Engineer: A tryptophan in a target loop meets two helices of our 87-residue minibinder. The target is a RES family NAD+ phosphorylase from Gammaproteobacteria.

Target sequence: MRQTPRSQAPSWRLSHRRAFRVAKANYADSVEVLLSGDGAREWGGRFNSPGSRAVYCSTTLSLAALEILVHAPRLNVLPEYRFLEVNVPDWAIEHLDRADLGEDTVALGDRRLGAKGILGFSAPSFVNRFERNLVLNPEHPDFRKLVTHGKIQPFPFDRRLLTR

Starting binder: MSEGEREEHERMVERAFENFKRSMRQIRDYALSVSEIEEEERRAMIDEIELALRYLLRRMRELGVDDPEIVREAISRYREVKRIVER

Co-folded model of the target and the binder:
């Protein structure tokens, strides 16, 4: 039996990492806003202190959904979300194992962010340790050159998750 | 800079160098596997390997990691892959 391969992209593109930036619709008006890191700068995150910019992405849309759901205060009243596919060169991403994270993930992230930091790093998800999140550094001088993206799309949740 | 910070910076460079080597190998293997490379694809491959090399060298400079063997090997791998892509 002969099948046309599902992907015909050049194999050298396997040096790139695909991820998804998901945000509430009212903070997803443009690619610039989605990739600004403003929310992380204002509120901090697992890998950044307030004042540091970071763009939190998940490597799959299902992981992104889980990350939203575990932190939602009420499942039956979720705002609308949108997502943006991003692609980054793998050679510019530091891939961290669980052992690399230690106790102070905020300090670890802060050391990697900012104008003198790296483009980004990946780490196992604390929600699903078998999948990875990707944290991007929007202040990196090569960010706009190295990070490519698709179009902004709606990110719906199944109604059955919302009827609780 | 403390000894712990220097050790962390060296590990970060080592990871970056491993990523660079993997990417050069992937592009090299692809270029060897095909009989022709389309002009736009060739340009994109050459642009990417050059960016990857510059990124690694800048990273080493910014972290204060001075390792002439890494620099020499990175340039050697870049030149090898570029030659293959341009054939």
């Amino acid at each position: 039996m002969r099948q046309t391969p599902r992907s015909q992209a050049p194999s050298w593109r396997l040096s790139h990492r695909r991820a998804f930036r998901v945000a509430k619709a009212n903070y997803a008006d443009s690619v610039e806003v989605l990739l600004s890191g403003d929310g992380a700068r204002e509120w901090g995150g697992r890998f950044n202190s307030p004042g540091s910019r970071a763009v939190y992405c998940s490597t799959t849309l299902s992981l992104a959904a889980l990350e939203i759901l575990v932190h939602a205060p009420r499942l039956n009243v979720l705002p609308e979300y949108r997502f943006l596919e991003v692609n980054v060169p793998d050679w510019a991403i530091e891939h961290l194992d669980r052992a690399d994270l230690g106790e102070d993930t905020v300090a670890l992230g802060d050391r990697r962010l900012g104008a003198k930091g790296i483009l980004g790093f990946s780490a196992p998800s604390f929600v699903n340790r078998f999948e990875r999140n990707l944290v991007l550094n929007p202040e990196h001088p090569d960010f706009r050159k190295l990070v490519t993206h698709g179009k902004i799309q709606p990110f719906p949740f199944d109604r059955r998750l919302l009827t609780r | 800079m403390s000894e712990g910070e220097r050790e962390e910076h060296e590990r970060m460079v080592e990871r970056a160098f491993e990523n660079f080597k993997r990417s050069m190998r992937q592009i090299r293997d692809y270029a060897l596997s095909v009989s022709e490379i389309e002009e736009e694809e060739r340009r994109a491959m050459i642009d990417e390997i050059e960016l990857a090399l510059r990124y690694l060298l800048r990273r080493m400079r910014e972290l204060g990691v001075d390792d002439p063997e890494i620099v020499r090997e990175a340039i050697s791998r870049y030149r090898e892959v570029k030659r293959i892509v341009e054939r």

Analyst: That tryptophan is W91. Every structure and binding effect here is a model's prediction, with no assay behind it. Let's reserve names like W91 for target residues and give binder residues by position.

Engineer: The glutamate at position 8, in the binder's first helix, forms salt bridges with R111 and R112. What does E to T do?

Analyst: Predicted affinity is about the same. Threonine has no lasting target contact, so those bridges seem dispensable.

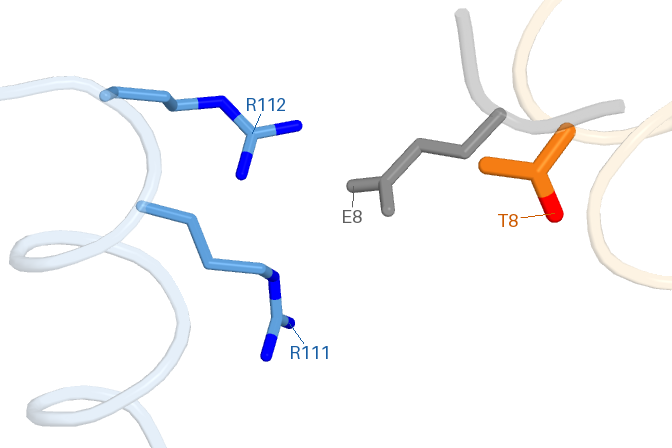
E to T at position 8 near R111 and R112, with the old side chain gray, the new one orange and target residues blue. Each close-up shows one of several predicted models, with close polar atoms joined by dashes; the text goes by what most predictions agree on, which may be fewer bonds.

Engineer: And Y to K at position 30, where tyrosine lies against S11 and W12?

Analyst: The candidate comes out level in the prediction. Lysine leans on L14 instead, perhaps trading one modest contact for another.

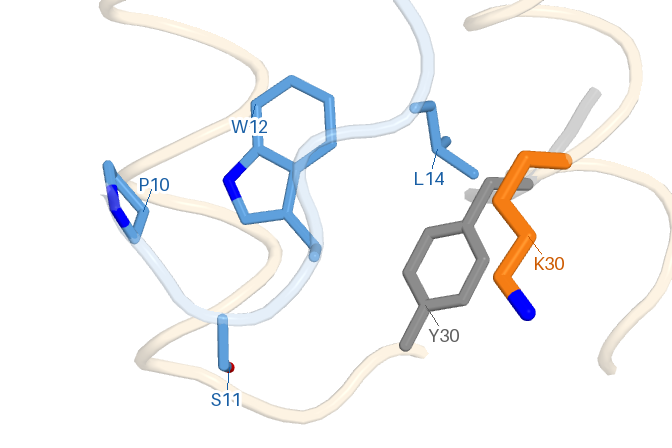
Y to K at position 30, with S11, W12 and L14.

Engineer: What about R to I at position 15? That arginine pairs with E94 and D100 but sits near the positive R112.

Analyst: Predicted affinity falls. Isoleucine only grazes E94, while position 8 loses its bridge to R112 and position 55 its hydrogen bond to the A92 backbone. Pairing with the acids probably outweighs the repulsion.

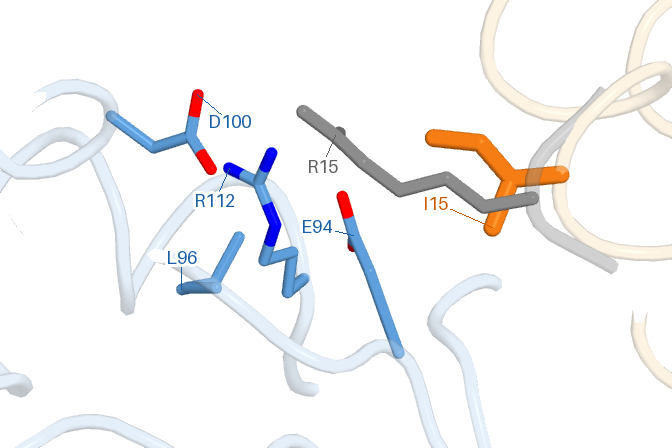
R to I at position 15, with E94, D100 and R112.

Engineer: In the second helix, a glutamate touches and hydrogen-bonds to H16 and W91. How does E to Y at position 48 fare?

Analyst: It comes out behind in the prediction. Tyrosine touches W12, S15, H16, P89 and W91 and still bonds to W91, but the wider contact apparently cannot replace the charge or the H16 bond.

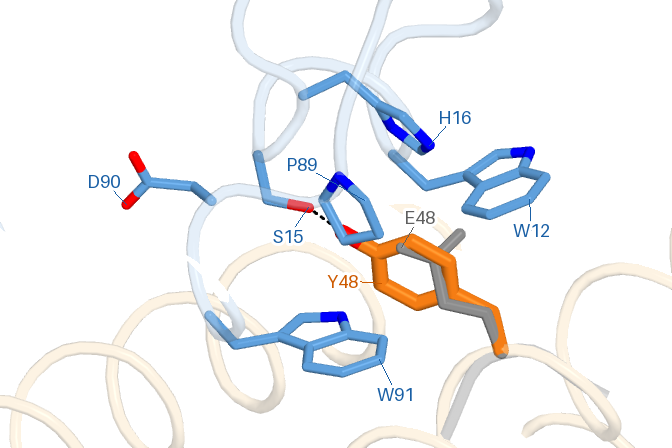
E to Y at position 48, with W12, H16 and W91.

Engineer: Leucine rests against W91 and K145 at position 51. What follows from L to A?

Analyst: Predicted affinity hardly moves. Alanine still reaches W91, suggesting the K145 contact adds little.

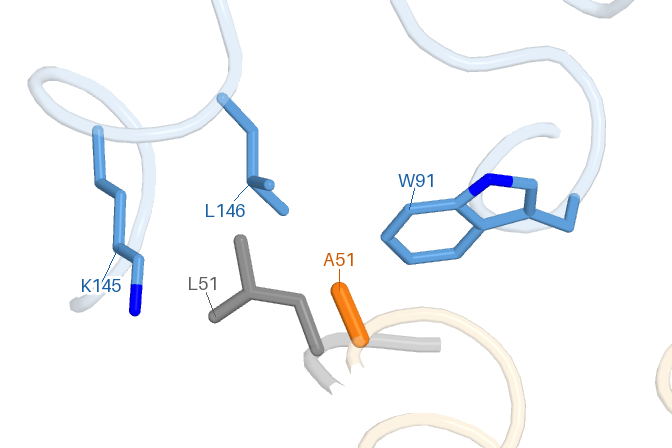
L to A at position 51, with W91, K145 and L146.

Engineer: Suppose the mutation is E to Y at position 8, replacing the partner of R111 and R112.

Analyst: The prediction is roughly a tie. Tyrosine hydrogen-bonds to R112, though threonine did as well without that, so the position looks tolerant.

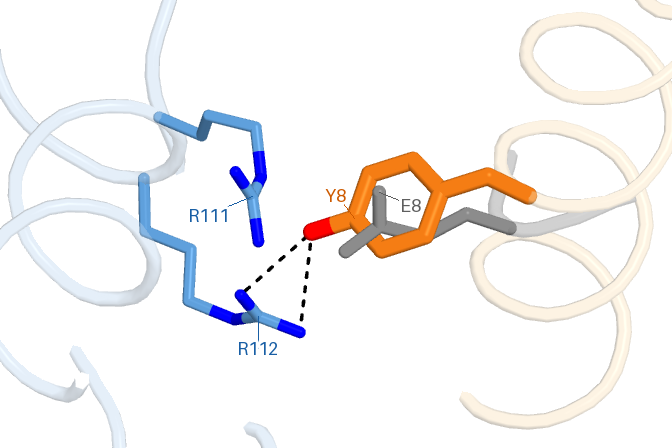
E to Y at position 8, with R111 and R112.

Engineer: Take E to A at position 48 with R to K at position 54. The glutamate bonds to H16 and W91, while the arginine has no stable target partner.

Analyst: Together they lower predicted affinity. Alanine merely brushes W12 and W91, and lysine finds no partner either. The lost bonds are the likelier cause, though neither mutation is isolated.

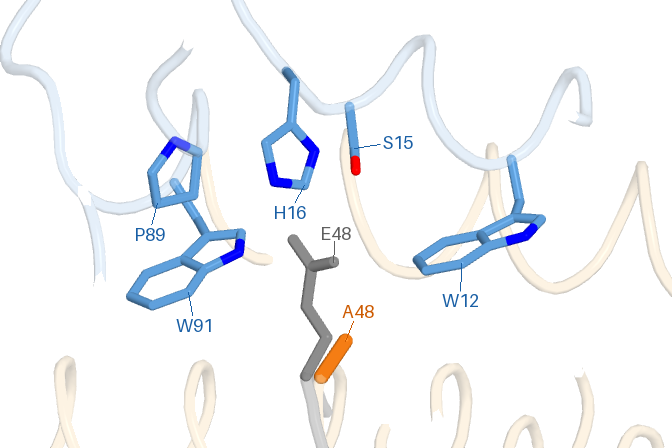
E to A at position 48, with W12, H16 and W91.

Engineer: What if that glutamate beside H16 and W91 changes alone, E to I at position 48?

Analyst: Predicted affinity falls. Isoleucine lies against W12 and H16, but its side chain cannot hydrogen-bond, which probably matters here.

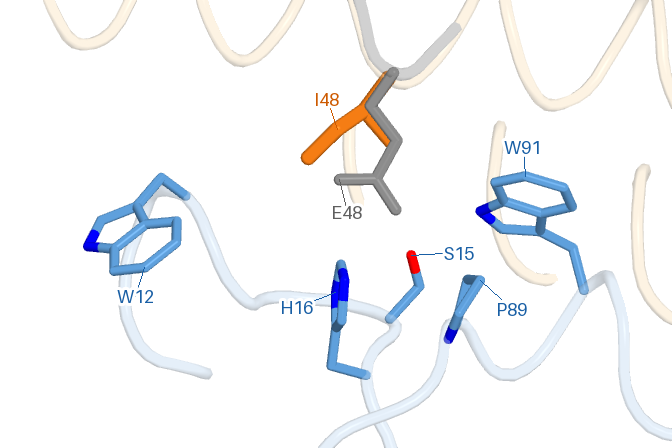
E to I at position 48, with W12, H16 and W91.

Engineer: And E to V at position 48, starting from the same contacts?

Analyst: Valine also comes out behind in the prediction. It touches only W12, again suggesting that hydrocarbon is a poor substitute for the carboxylate.

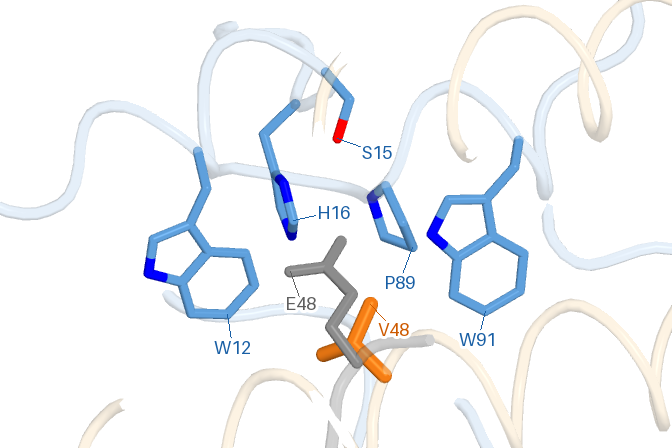
E to V at position 48, with W12, H16 and W91.

Engineer: Consider E to R at position 41 with A to R at position 52. The glutamate touches and hydrogen-bonds to W12, and the alanine contacts W91.

Analyst: Predicted affinity falls. Arginine at 41 meets W12 without the bond, and arginine at 52 touches L14 and W91. The first helix gains contacts with I118, S11 and R13 but loses others with I93, D90 and W91. That rearrangement may be the cost, but neither mutation can be singled out.

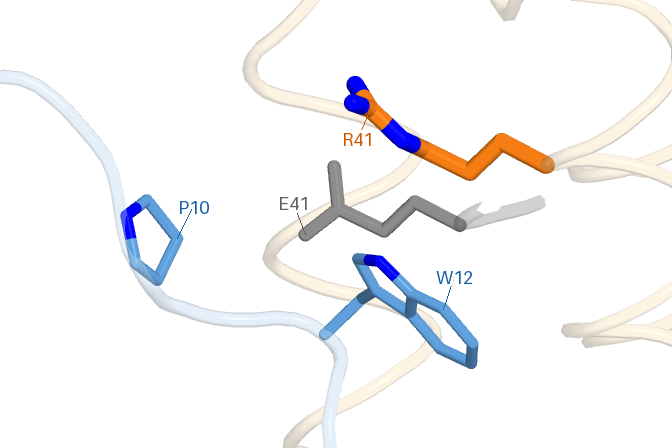
E to R at position 41, with P10 and W12.

Engineer: How about Y to N at position 30, which touches S11 and W12, plus E to P at position 48, which bonds to H16 and W91?

Analyst: In the prediction, the pair comes out behind. Asparagine skims L14, proline touches W12, and positions 41 and 44 stop nestling against W12. Proline removes the hydrogen bonds and may distort the helix, though its share is uncertain.

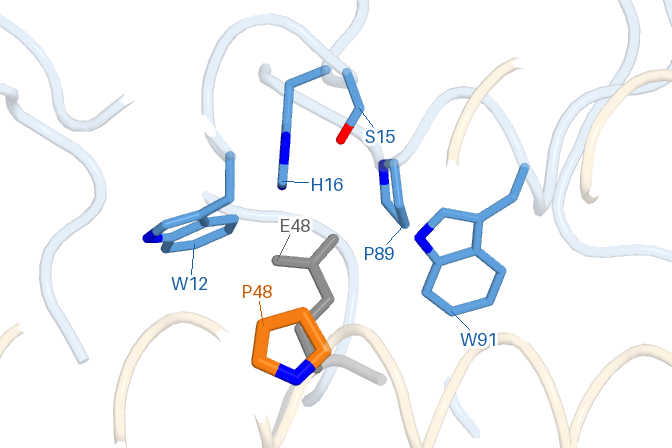
E to P at position 48, with W12, H16 and W91.

Engineer: What does Y to R at position 55 do? Tyrosine sits among W91, A92, L119, H140 and L146, hydrogen-bonding to the backbones of A92 and L119.

Analyst: Predicted affinity falls sharply, and the binder cannot be placed reliably. This largely nonpolar pocket probably suits a ring tipped with a hydroxyl far better than a flexible, charged chain.

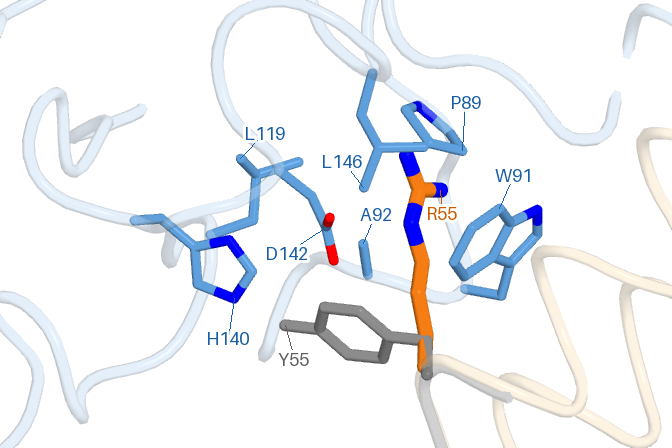
Y to R at position 55, laid onto the earlier design's pose, with W91, A92, L119, H140 and L146.

Engineer: And E to W at position 41, where glutamate bonds to W12?

Analyst: It comes out about even in the prediction. Tryptophan reaches P5, Q8, A9 and W12, and the contacts don't explain why that brings no gain.

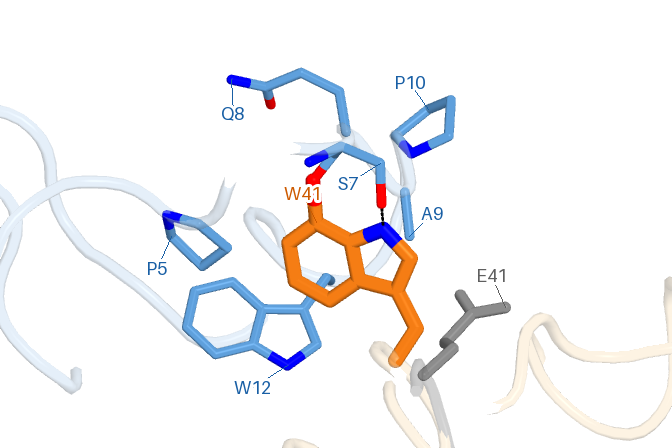
E to W at position 41, with P5, Q8, A9 and W12.

Engineer: What about E to M at position 41, replacing that same partner of W12?

Analyst: Predicted affinity holds steady. Methionine touches W12 without a hydrogen bond, so that bond seems optional. The starting binder remains the best design so far.

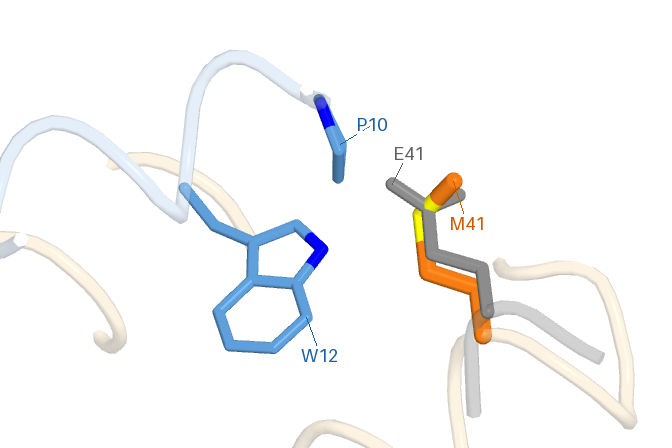
E to M at position 41, with P10 and W12.

Engineer: Now take S to H at position 23 with A to M at position 52. Both original residues touch W91.

Analyst: This candidate comes out ahead in the prediction and becomes the best design so far. Both new side chains contact W91, and histidine hydrogen-bonds to D90. Arginine at position 58 swaps its D142 salt bridge for a bond to the A115 backbone. Fuller enclosure of W91 may help, but neither mutation can take sole credit.

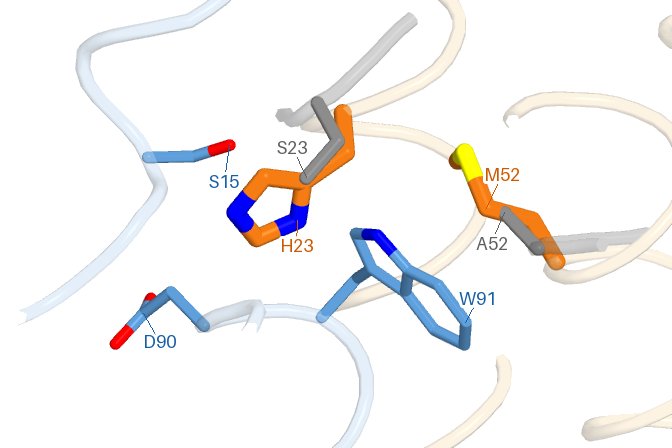
S to H at position 23 and A to M at position 52, with S15, D90 and W91.

Engineer: In that design, glutamate at position 62 leans on K116. What happens with E to N?

Analyst: Predicted affinity rises, and the mutation is kept. Asparagine retains the contact and hydrogen-bonds to the K116 backbone, plausibly because its amide can donate a bond where a carboxylate cannot. Elsewhere, position 30 touches S11, and arginine at 54 nears the like-charged K145.

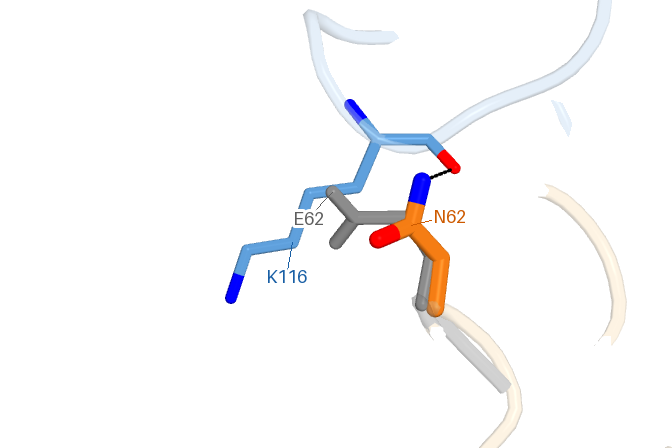
E to N at position 62, with K116.

Engineer: From there, what about R to A at position 59? The arginine now lies against I118 and near R112.

Analyst: Alanine comes out ahead in the prediction and is carried forward. It only brushes G117, and the binder shifts. Position 12 gains contact with I118 and position 19 with W91, histidine at 23 leaves D90 to bond with S15, and position 30 loses S11. Relief of repulsion from R112 may be responsible, as may the new fit.

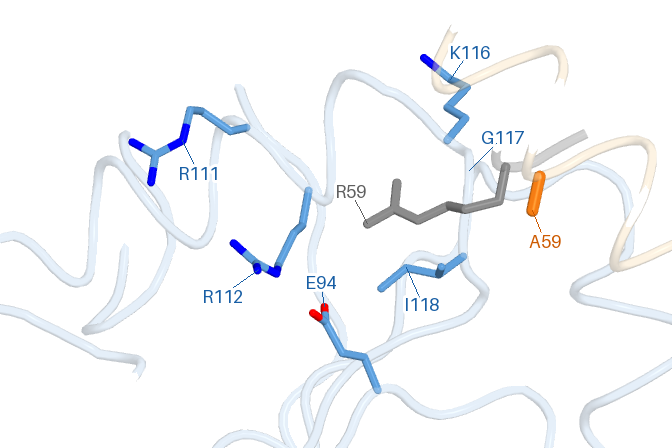
R to A at position 59, with R112, G117 and I118.

Engineer: Which design is best overall?

Analyst: That one, which comes out far ahead of the start in the prediction, with a confidently modelled interface. It carries S to H at position 23, A to M at 52, R to A at 59 and E to N at 62.

Final binder: MSEGEREEHERMVERAFENFKRHMRQIRDYALSVSEIEEEERRAMIDEIELMLRYLLRAMRNLGVDDPEIVREAISRYREVKRIVER

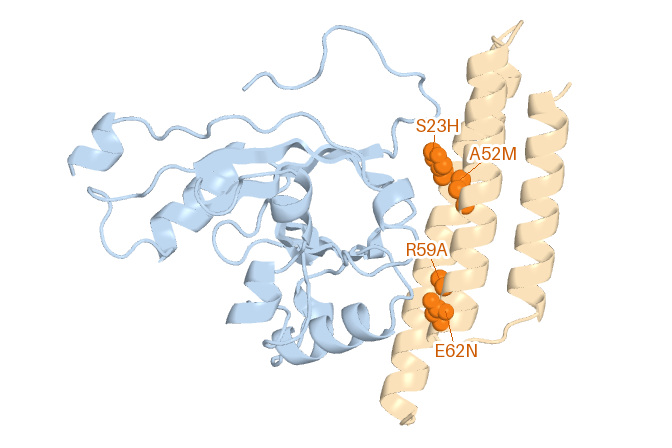
The whole final complex, with the target pale blue, the binder pale orange and side chains that differ from the start as orange spheres.

Engineer: So what does this target want from a binder?

Analyst: The predictions favor tyrosine at position 55 in the pocket beside W91, arginine at 15 facing E94 and D100, and glutamate at 48. That glutamate still bonds to W91 in the final complex, though no longer to H16. They also favor histidine at 23 and methionine at 52 together around W91, asparagine at 62 for the K116 backbone, and a small, neutral residue at 59.

Positions 8, 30, 41 and 51 tolerate the single mutations tried. The predictions argue against arginine in the tyrosine's pocket, hydrophobic replacements at 15 or 48, and positive charge at 59 near R112.